# Designing a minibinder against glycosyltransferase EpsF

The target was glycosyltransferase EpsF from Bacteroides, possibly a single domain of it.

Target sequence: MTKKKVLHIINLGMNGKAVFLCNVLEQTNFSKYDITILNFWGKTAALIAKRLEGLPIRIVVNRRKCGFMAFLSELKQLLKTEKFDVVHSHMWDLTGIFLGYAKWYGVPVRVAHRHNSQKVAGRYNPIKEFIRDKVVWNILKKAIELNANRYFACSNLAVNWLYTSKVANRGGRNYKQ

Starting binder: SDDFSEDEDPDSPKGRRRMILQFLKYILKKTKKKLKKSSSKKKKKKLKKLIKLIKLMMPSMED

Structure prediction before any mutation:
Amino acid sequence: MTKKKVLHIINLGMNGKAVFLCNVLEQTNFSKYDITILNFWGKTAALIAKRLEGLPIRIVVNRRKCGFMAFLSELKQLLKTEKFDVVHSHMWDLTGIFLGYAKWYGVPVRVAHRHNSQKVAGRYNPIKEFIRDKVVWNILKKAIELNANRYFACSNLAVNWLYTSKVANRGGRNYKQ
Amino acid sequence: SDDFSEDEDPDSPKGRRRMILQFLKYILKKTKKKLKKSSSKKKKKKLKKLIKLIKLMMPSMED
């Protein structure tokens, strides 16, 4: 039997989503799952690193000291060179971009996971900036709907704010990996 | 050791906004390249519409 190859896309800071992933991985049957984590930050928080120490997982870090485009390049390289069965994104409204690449490279299970309800920070600029941000946000939400085929959320409210009503009816309770 | 600014933090709204802008600039550049190489009138029209949409989503140079 071949192991299922799973890629997690996450920021391994001292945050709830990193703790959640640690909880999951501590319960994972590694005879069945080959786990890779693509960590957006180059540094893992000390307490998170301690919990992951000794687990048979691979952590890939963004070693090109910056920026989002370098991270996307690393993601594309991983997807191109490895055949993941599952890509699981924990990255908020950036998730639609990442799962778009996963879909393009033929990953069959593409999981969007929203951990918290969070809105765009308050207004920075005049009303036209607010309208532009709302348009961009709706496009990103649509990208998640188009590119993900499994959905997890911490609550129904969180699902409603990030995903469409259609996606909310499919809540995390109806999905499997 | 801590090389990330708030503008590079995917957990902050400001960081996410900057990352989305970087992605839009990248896609705009690629789309303009495709437009120059395309010989199909239908494909060119589609690419020109996409370029207009991307520019609408980008801040700053509009003002």

Every structure and outcome described here came from a computer prediction of the interface, and none was measured in a laboratory.

Round 1. D11F/M19I/L56M/D63Q scored below the starting design. The variant could not be placed reliably, so only the old contacts offered clues. Binder Asp11 had hydrogen-bonded to target Asn11 and formed a salt bridge with Lys17, neither of which a phenyl ring can do. Binder Met19 had rested against target Phe40, Phe68 and Leu94, where branched isoleucine may have fitted less easily.

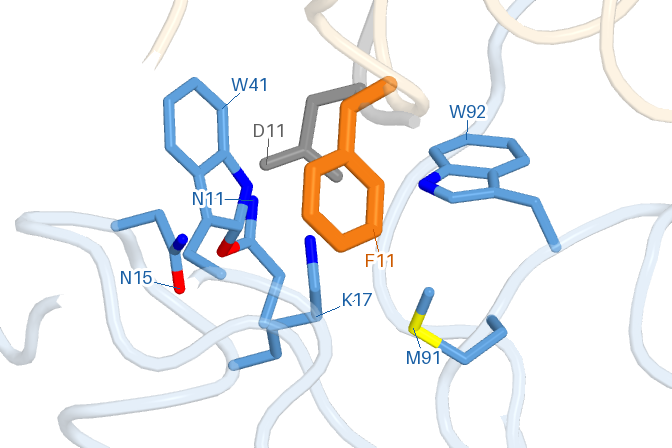
D11F near target Asn11 and Lys17, with the variant overlaid on the earlier pose, the old side chain gray, the new one orange and target residues blue. In every panel, a dashed line is a polar contact in that particular model; only those that persist from model to model count as bonds in the text.

Round 2. D3E/D11E/L24F ranked level with the starting design and was set aside. Binder Glu11 kept the bonds to target Asn11 and Lys17, suggesting that either acid suited this spot. The binder's new Phe24 reached target Val136 without any net benefit, and its position 3 still had no stable partner.

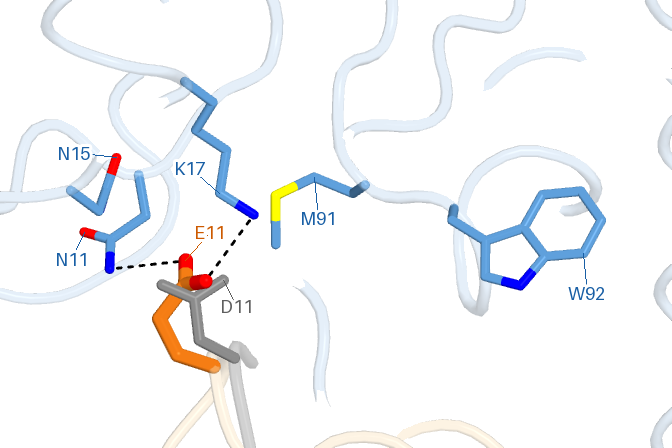
D11E beside target Asn11, Asn15 and Lys17.

Round 3. D11R/R16K/F23L/M57P fell far below the starting design. No dependable pose emerged, and there were several suspects. Arginine at binder position 11 would bring a positive charge toward target Lys17. Leucine offered less surface than binder Phe23 had given target Leu72, Ile97 and Tyr101. Proline could disrupt the binder's second helix, where Met57 had touched target Val136 and Ile139.

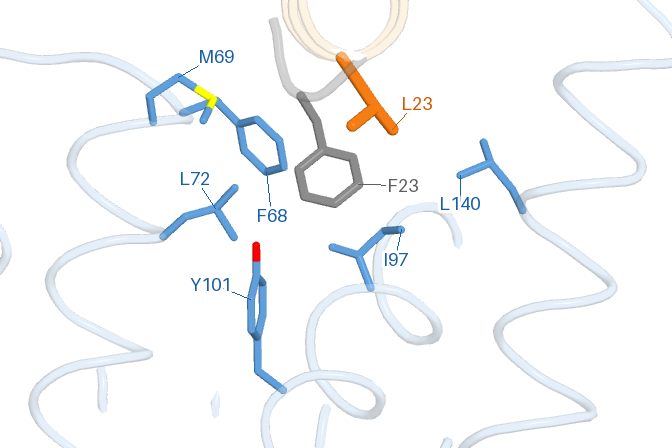
F23L among target Leu72, Ile97 and Tyr101.

Round 4. D11E/F23Y/P59W/E62K scored far above the starting design and became the working design. Binder Pro59 had only grazed the target, whereas Trp59 laid its broad ring against target Ile127, Lys128 and Ile131. The pose shifted, and binder Leu56, Met57 and Ser60 gained packing nearby. In the binder's first helix, Tyr23 met target Phe68 and Ile97, leaving Leu72 and Tyr101. Binder Lys62 made a backbone hydrogen bond with target Lys128, while Glu11 kept the salt bridge to target Lys17. Tryptophan was a plausible main contributor, though its effect was not isolated.

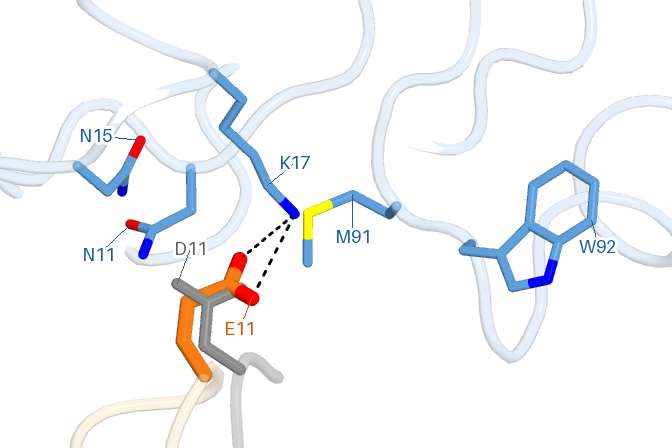
D11E with target Asn11, Lys17 and Trp92.

Round 5. E11D/Y23F/W59P ranked far lower than the working design. Of the previous mutations only Lys62 remained, and it was evidently insufficient. Binder Pro59 made a backbone hydrogen bond with target Arg123, but the pose moved and the second helix lost packing against target Lys128, Ile131 and Val135. Hydrogen bonds from binder Asp11 to target Asn11 and Asn15 did not compensate.

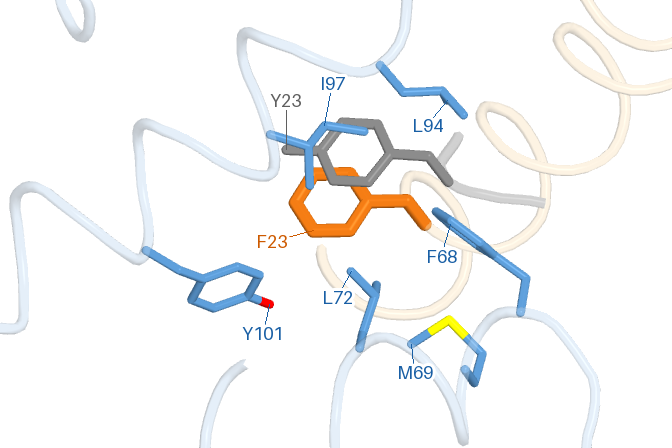
Y23F among target Phe68, Leu72, Ile97 and Tyr101.

Round 6. With E8A/I20R/S60G the ranking hardly moved, and the working design stayed. Binder positions 8 and 60 kept their backbone hydrogen bonds to target Trp41 and Arg132, which needed no particular side chain. Binder Arg20 preserved isoleucine's contact with target Leu140 and added a salt bridge to Asp93. That gain may have offset the side-chain packing lost with binder Ser60.

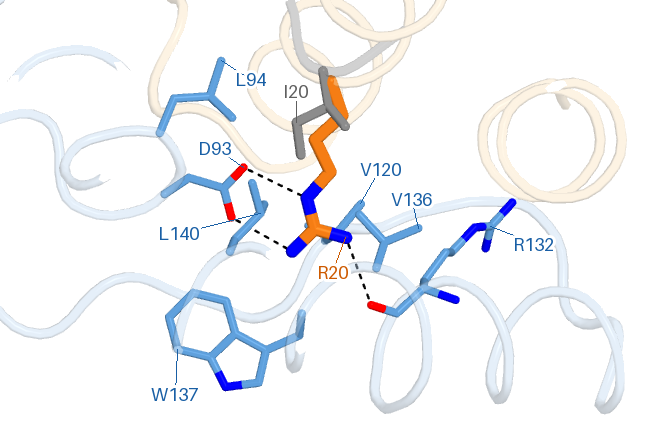
I20R near target Asp93, Arg132, Val136 and Leu140.

Round 7. F4W/E8V/S60K/M61Y scored far below the working design. Its placement was too uncertain to reveal new contacts. Binder Ser60 had sat against target Lys128, Ile131 and Arg132, where a long, positive lysine might have met both crowding and repulsion. Tyrosine may also have been too bulky where binder Met61 had touched target Arg132 and Val136.

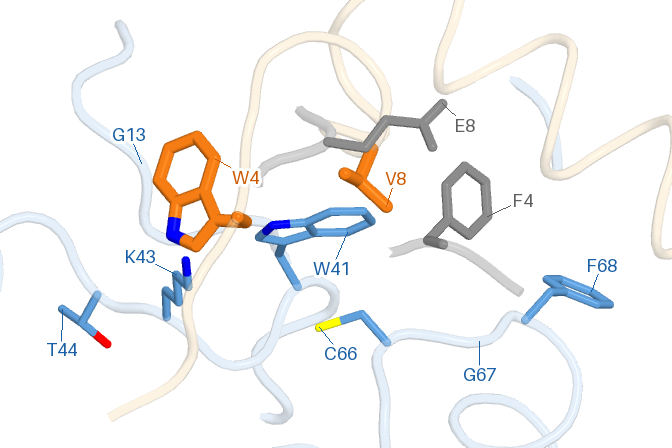
F4W and E8V near target Trp41, Cys66 and Gly67, with the variant overlaid on the earlier pose.

Round 8. Q22E/Y23F/W59P also landed far below the working design. Binder Glu22 only brushed target Phe68, against which glutamine had packed, although binder Phe23 still touched that ring. With proline at binder position 59, the pose again shifted and the second helix shed the same packing as in round 5. Because Glu11 was retained, the shared reversions at 23 and 59 looked the likelier cause.

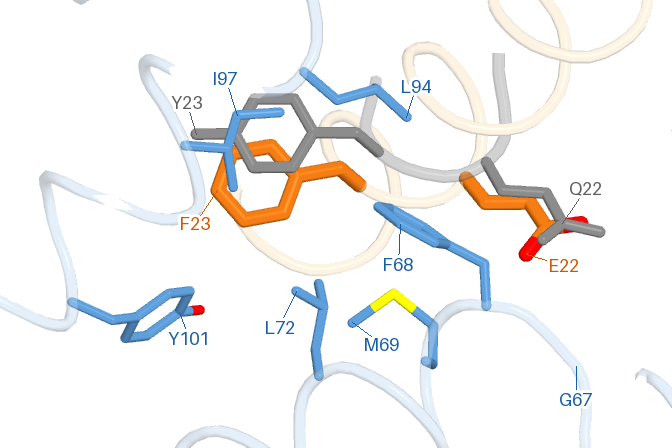
Y23F and Q22E near target Phe68, Met69 and Ile97.

Round 9. D3Q/R17S/W59V ranked far lower than the working design. None of the new residues held a lasting contact. Binder Arg17 had lain along target Val120, Ala121 and Gly122 and hydrogen-bonded to the Ala121 backbone, a reach serine lacked. Valine, though hydrophobic, seemed too small to cover target Ile127 and Ile131. Binder Tyr23 was still present, so it could not sustain the ranking alone.

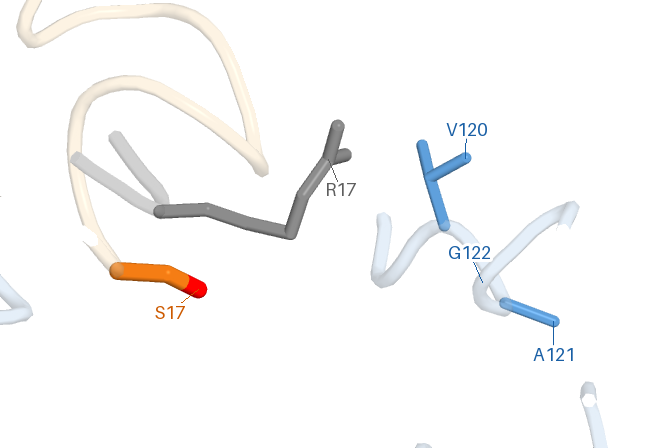
R17S beside target Val120, Ala121 and Gly122.

Round 10. Y23F/Y26F/W59P/K62E came out far below the working design. Binder Phe26 kept tyrosine's contact with target Met69, but Glu62 lost the backbone bond to target Lys128. As in the earlier reversions at binder positions 23 and 59, the pose changed and packing against target Ile131 and Val135 was lost. New salt bridges from binder Arg17 to target Glu129 and Asp133 did not rescue it.

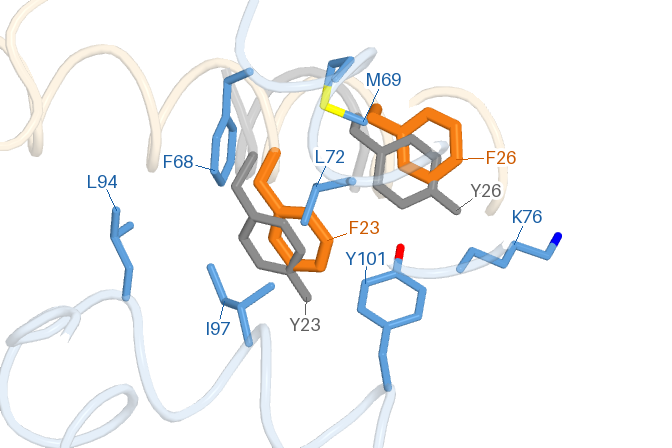
Y23F and Y26F near target Met69, Leu72, Lys76 and Ile97.

Round 11. S1D/Y26F/S60T scored on a par with the working design, which was kept. Binder position 1 had no stable partner in either form. Binder Phe26 still packed against target Met69, suggesting that the tyrosine hydroxyl was dispensable here. Binder Thr60 reproduced serine's contacts with target Lys128, Ile131 and Arg132. Binder Trp59 slipped off target Ile131 at no evident net cost.

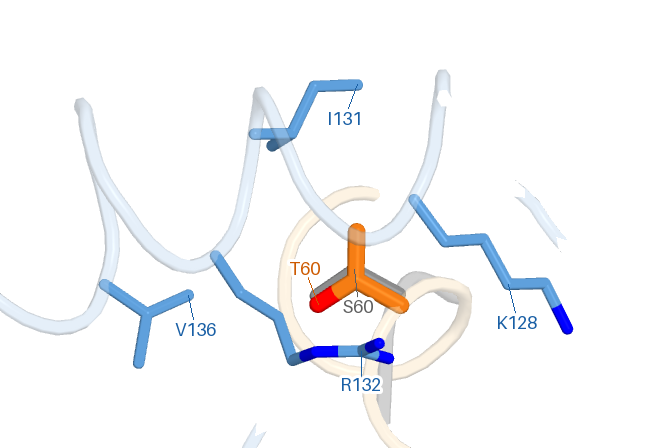
S60T against target Lys128, Ile131 and Arg132.

Round 12. F4Q/R16Q/Y23A ranked lower than the working design. Binder Arg16 had formed a salt bridge with target Asp93, packed against Val120 and hydrogen-bonded to the Gln118 backbone. Neutral, shorter glutamine kept only packing against Asp93. Binder Ala23 still touched target Phe68 but no longer reached Ile97. Either loss could have mattered, whereas binder Phe4 had made little contact to begin with.

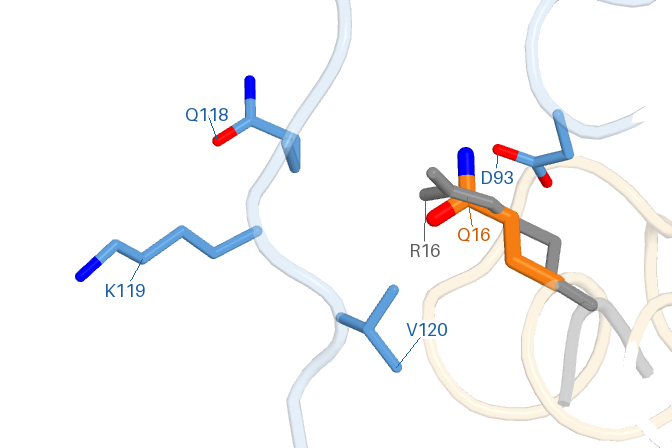
R16Q near target Asp93, Gln118 and Val120.

Round 13. E6D/D9F/E11A scored below the working design. Binder Asp6 gained a salt bridge with target Arg64, and binder Phe9 settled against target Trp41. Alanine at binder position 11, however, gave up the salt bridge to target Lys17. That loss may have outweighed the gains, consistent with the poor results in rounds 1 and 3, which also removed this acid.

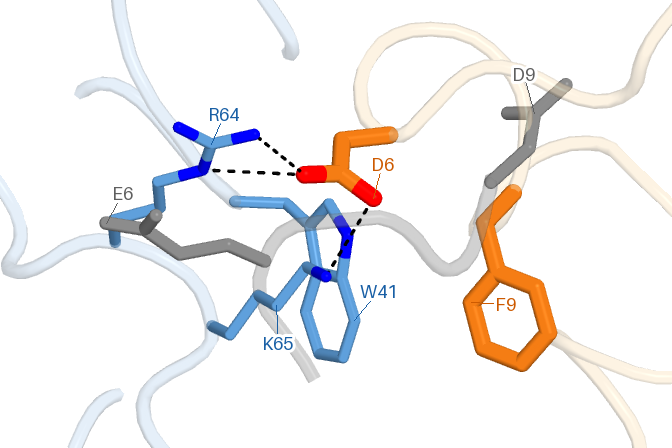
E6D and D9F near target Trp41 and Arg64, with the old binder overlaid on the new pose.

Round 14. D3E/G15V/L24F scored above the working design and replaced it. Binder Gly15 had offered no side chain, whereas Val15 packed against target Trp41 and may also have steadied the first helix. Binder Phe24 reached target Val136, Glu3 exchanged target Gly67 for Lys65, and binder Glu11 regained its hydrogen bond to target Asn11. D3E and L24F had brought no net gain in round 2, which pointed toward valine, but the surrounding design had changed since then.

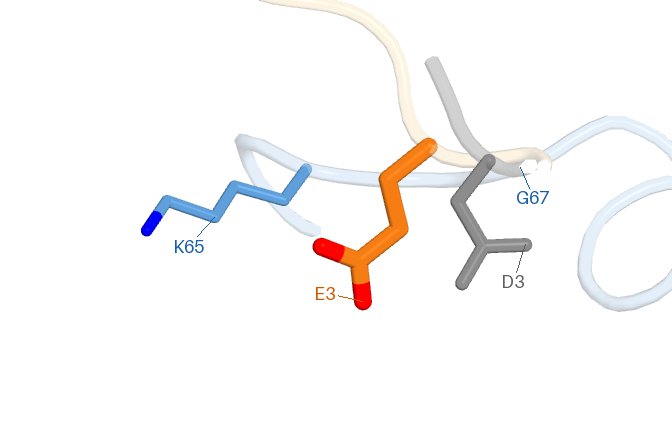
D3E beside target Lys65 and Gly67.

Round 15. E8Y/P10A/R16H/D63S ranked lower than the new working design. Binder Ala10 lost proline's packing against target Asn11 and Trp41. Binder His16 hydrogen-bonded to target Asp93 but, being shorter and mostly uncharged, lacked the salt bridge and the reach to Gln118 and Val120. The pose shifted, and binder Tyr8 found target Met14 without making up the difference.

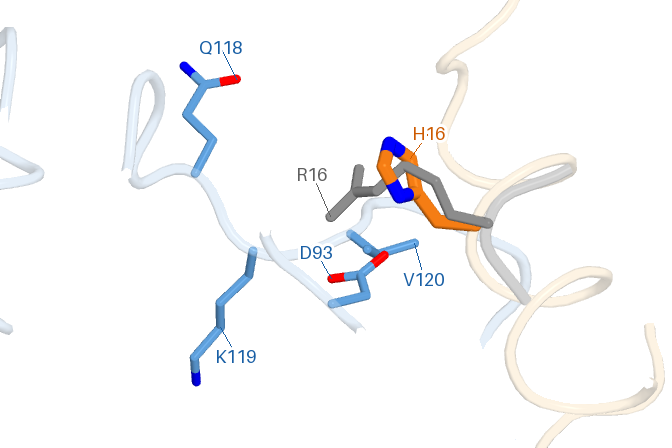
R16H near target Asp93, Gln118 and Val120.

Round 16. E6D/P10W/R17S/Y23W dropped far below the working design. Binder Ser17 again lost arginine's hold on target Val120 and Ala121, this time with Trp59 intact. Binder Trp23 touched target Leu72 and Ile97 but left Phe68 and Leu94, perhaps because the larger ring fitted differently. Binder Trp10 spread over target Phe40, Trp41 and Gly42, while Asp6 preserved the salt bridge to target Arg64.

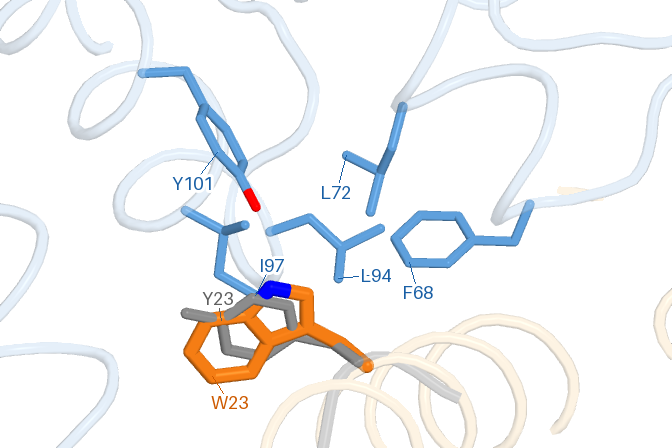
Y23W among target Phe68, Leu72, Leu94 and Ile97.

Round 17. S5T/P13G/Q22H scored below the working design. Binder His22 still packed against target Phe68 but lost glutamine's hydrogen bond to its backbone. Binder positions 5 and 13 had only glancing contacts, which explained little. Glycine may have loosened the start of the first helix, since binder Glu11 also lost its hydrogen bond to target Asn11.

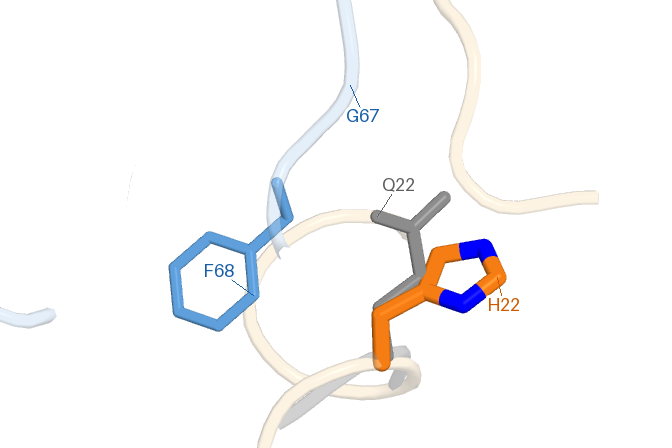
Q22H beside target Gly67 and Phe68.

Round 18. E8M/E11Q/R16H/L53M ranked lower than the working design. Binder Gln11 resembled glutamate in size but lacked its charge, and it lost the bonds to target Asn11 and Lys17. Binder His16 packed against target Asp93 and Leu94 without a salt bridge. Losing both charge pairs probably outweighed the new contact between binder Met8 and target Trp41. Binder position 53 remained peripheral.

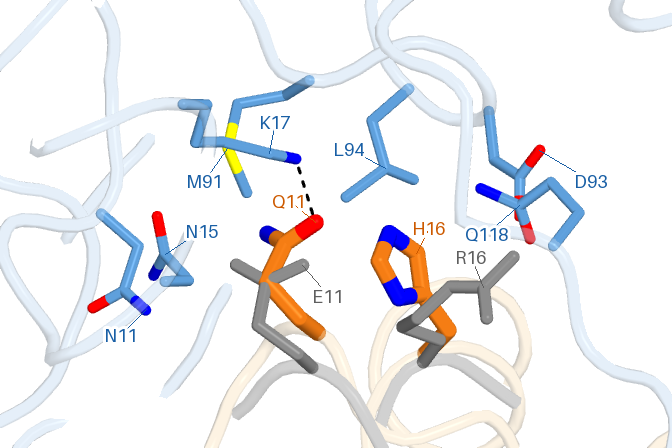
R16H and E11Q near target Asn11, Lys17 and Asp93.

The best design overall came from round 14 and carried D3E/D11E/G15V/F23Y/L24F/P59W/E62K. It ranked far higher than the starting design, with a confidently predicted interface.

Final binder: SDEFSEDEDPESPKVRRRMILQYFKYILKKTKKKLKKSSSKKKKKKLKKLIKLIKLMMWSMKD

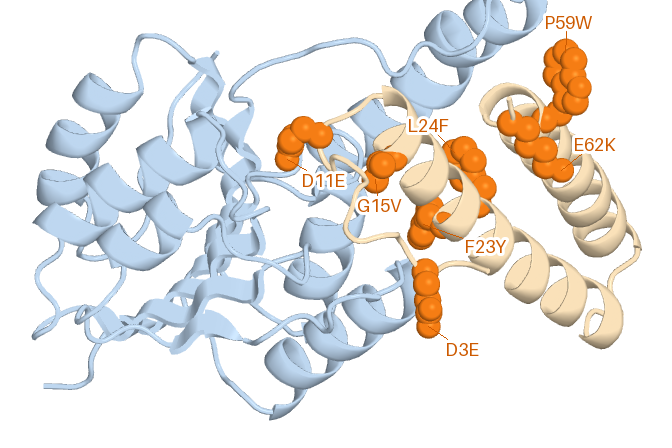
The whole final complex, with the target pale blue, the binder pale orange and side chains that differ from the start as orange spheres.

The predictions favored a binder that covered the target's hydrophobic patches with both helices, although no mutation was tested alone. On the second helix, they favored tryptophan at 59 against target Ile127, Lys128 and Ile131, supported by binder Leu56, Met57 and Met61, with a small residue at 60. On the first, they favored Met19 and Tyr23 against target Phe68 and its neighbors, Val15 against target Trp41 and Phe24 against target Val136. Either tyrosine or phenylalanine served at binder position 26, beside target Met69.

The favored polar contacts were an acid at binder position 11 facing target Lys17, arginine at 16 paired with target Asp93, and arginine at 17 lying along target Val120 and Ala121. Binder Gln22, bonded to the target's Phe68 backbone, and Pro10, against target Trp41, also appeared worth keeping.

The predictions argued against removing the charges at binder positions 11 and 16, shortening 17, shrinking 59 or putting proline in place of Met57. Bulkier residues at 60 and 61, and replacements for Tyr23, were also suspect. Extra contacts from the binder's N-terminal loop never rescued a variant that had given up its main anchors.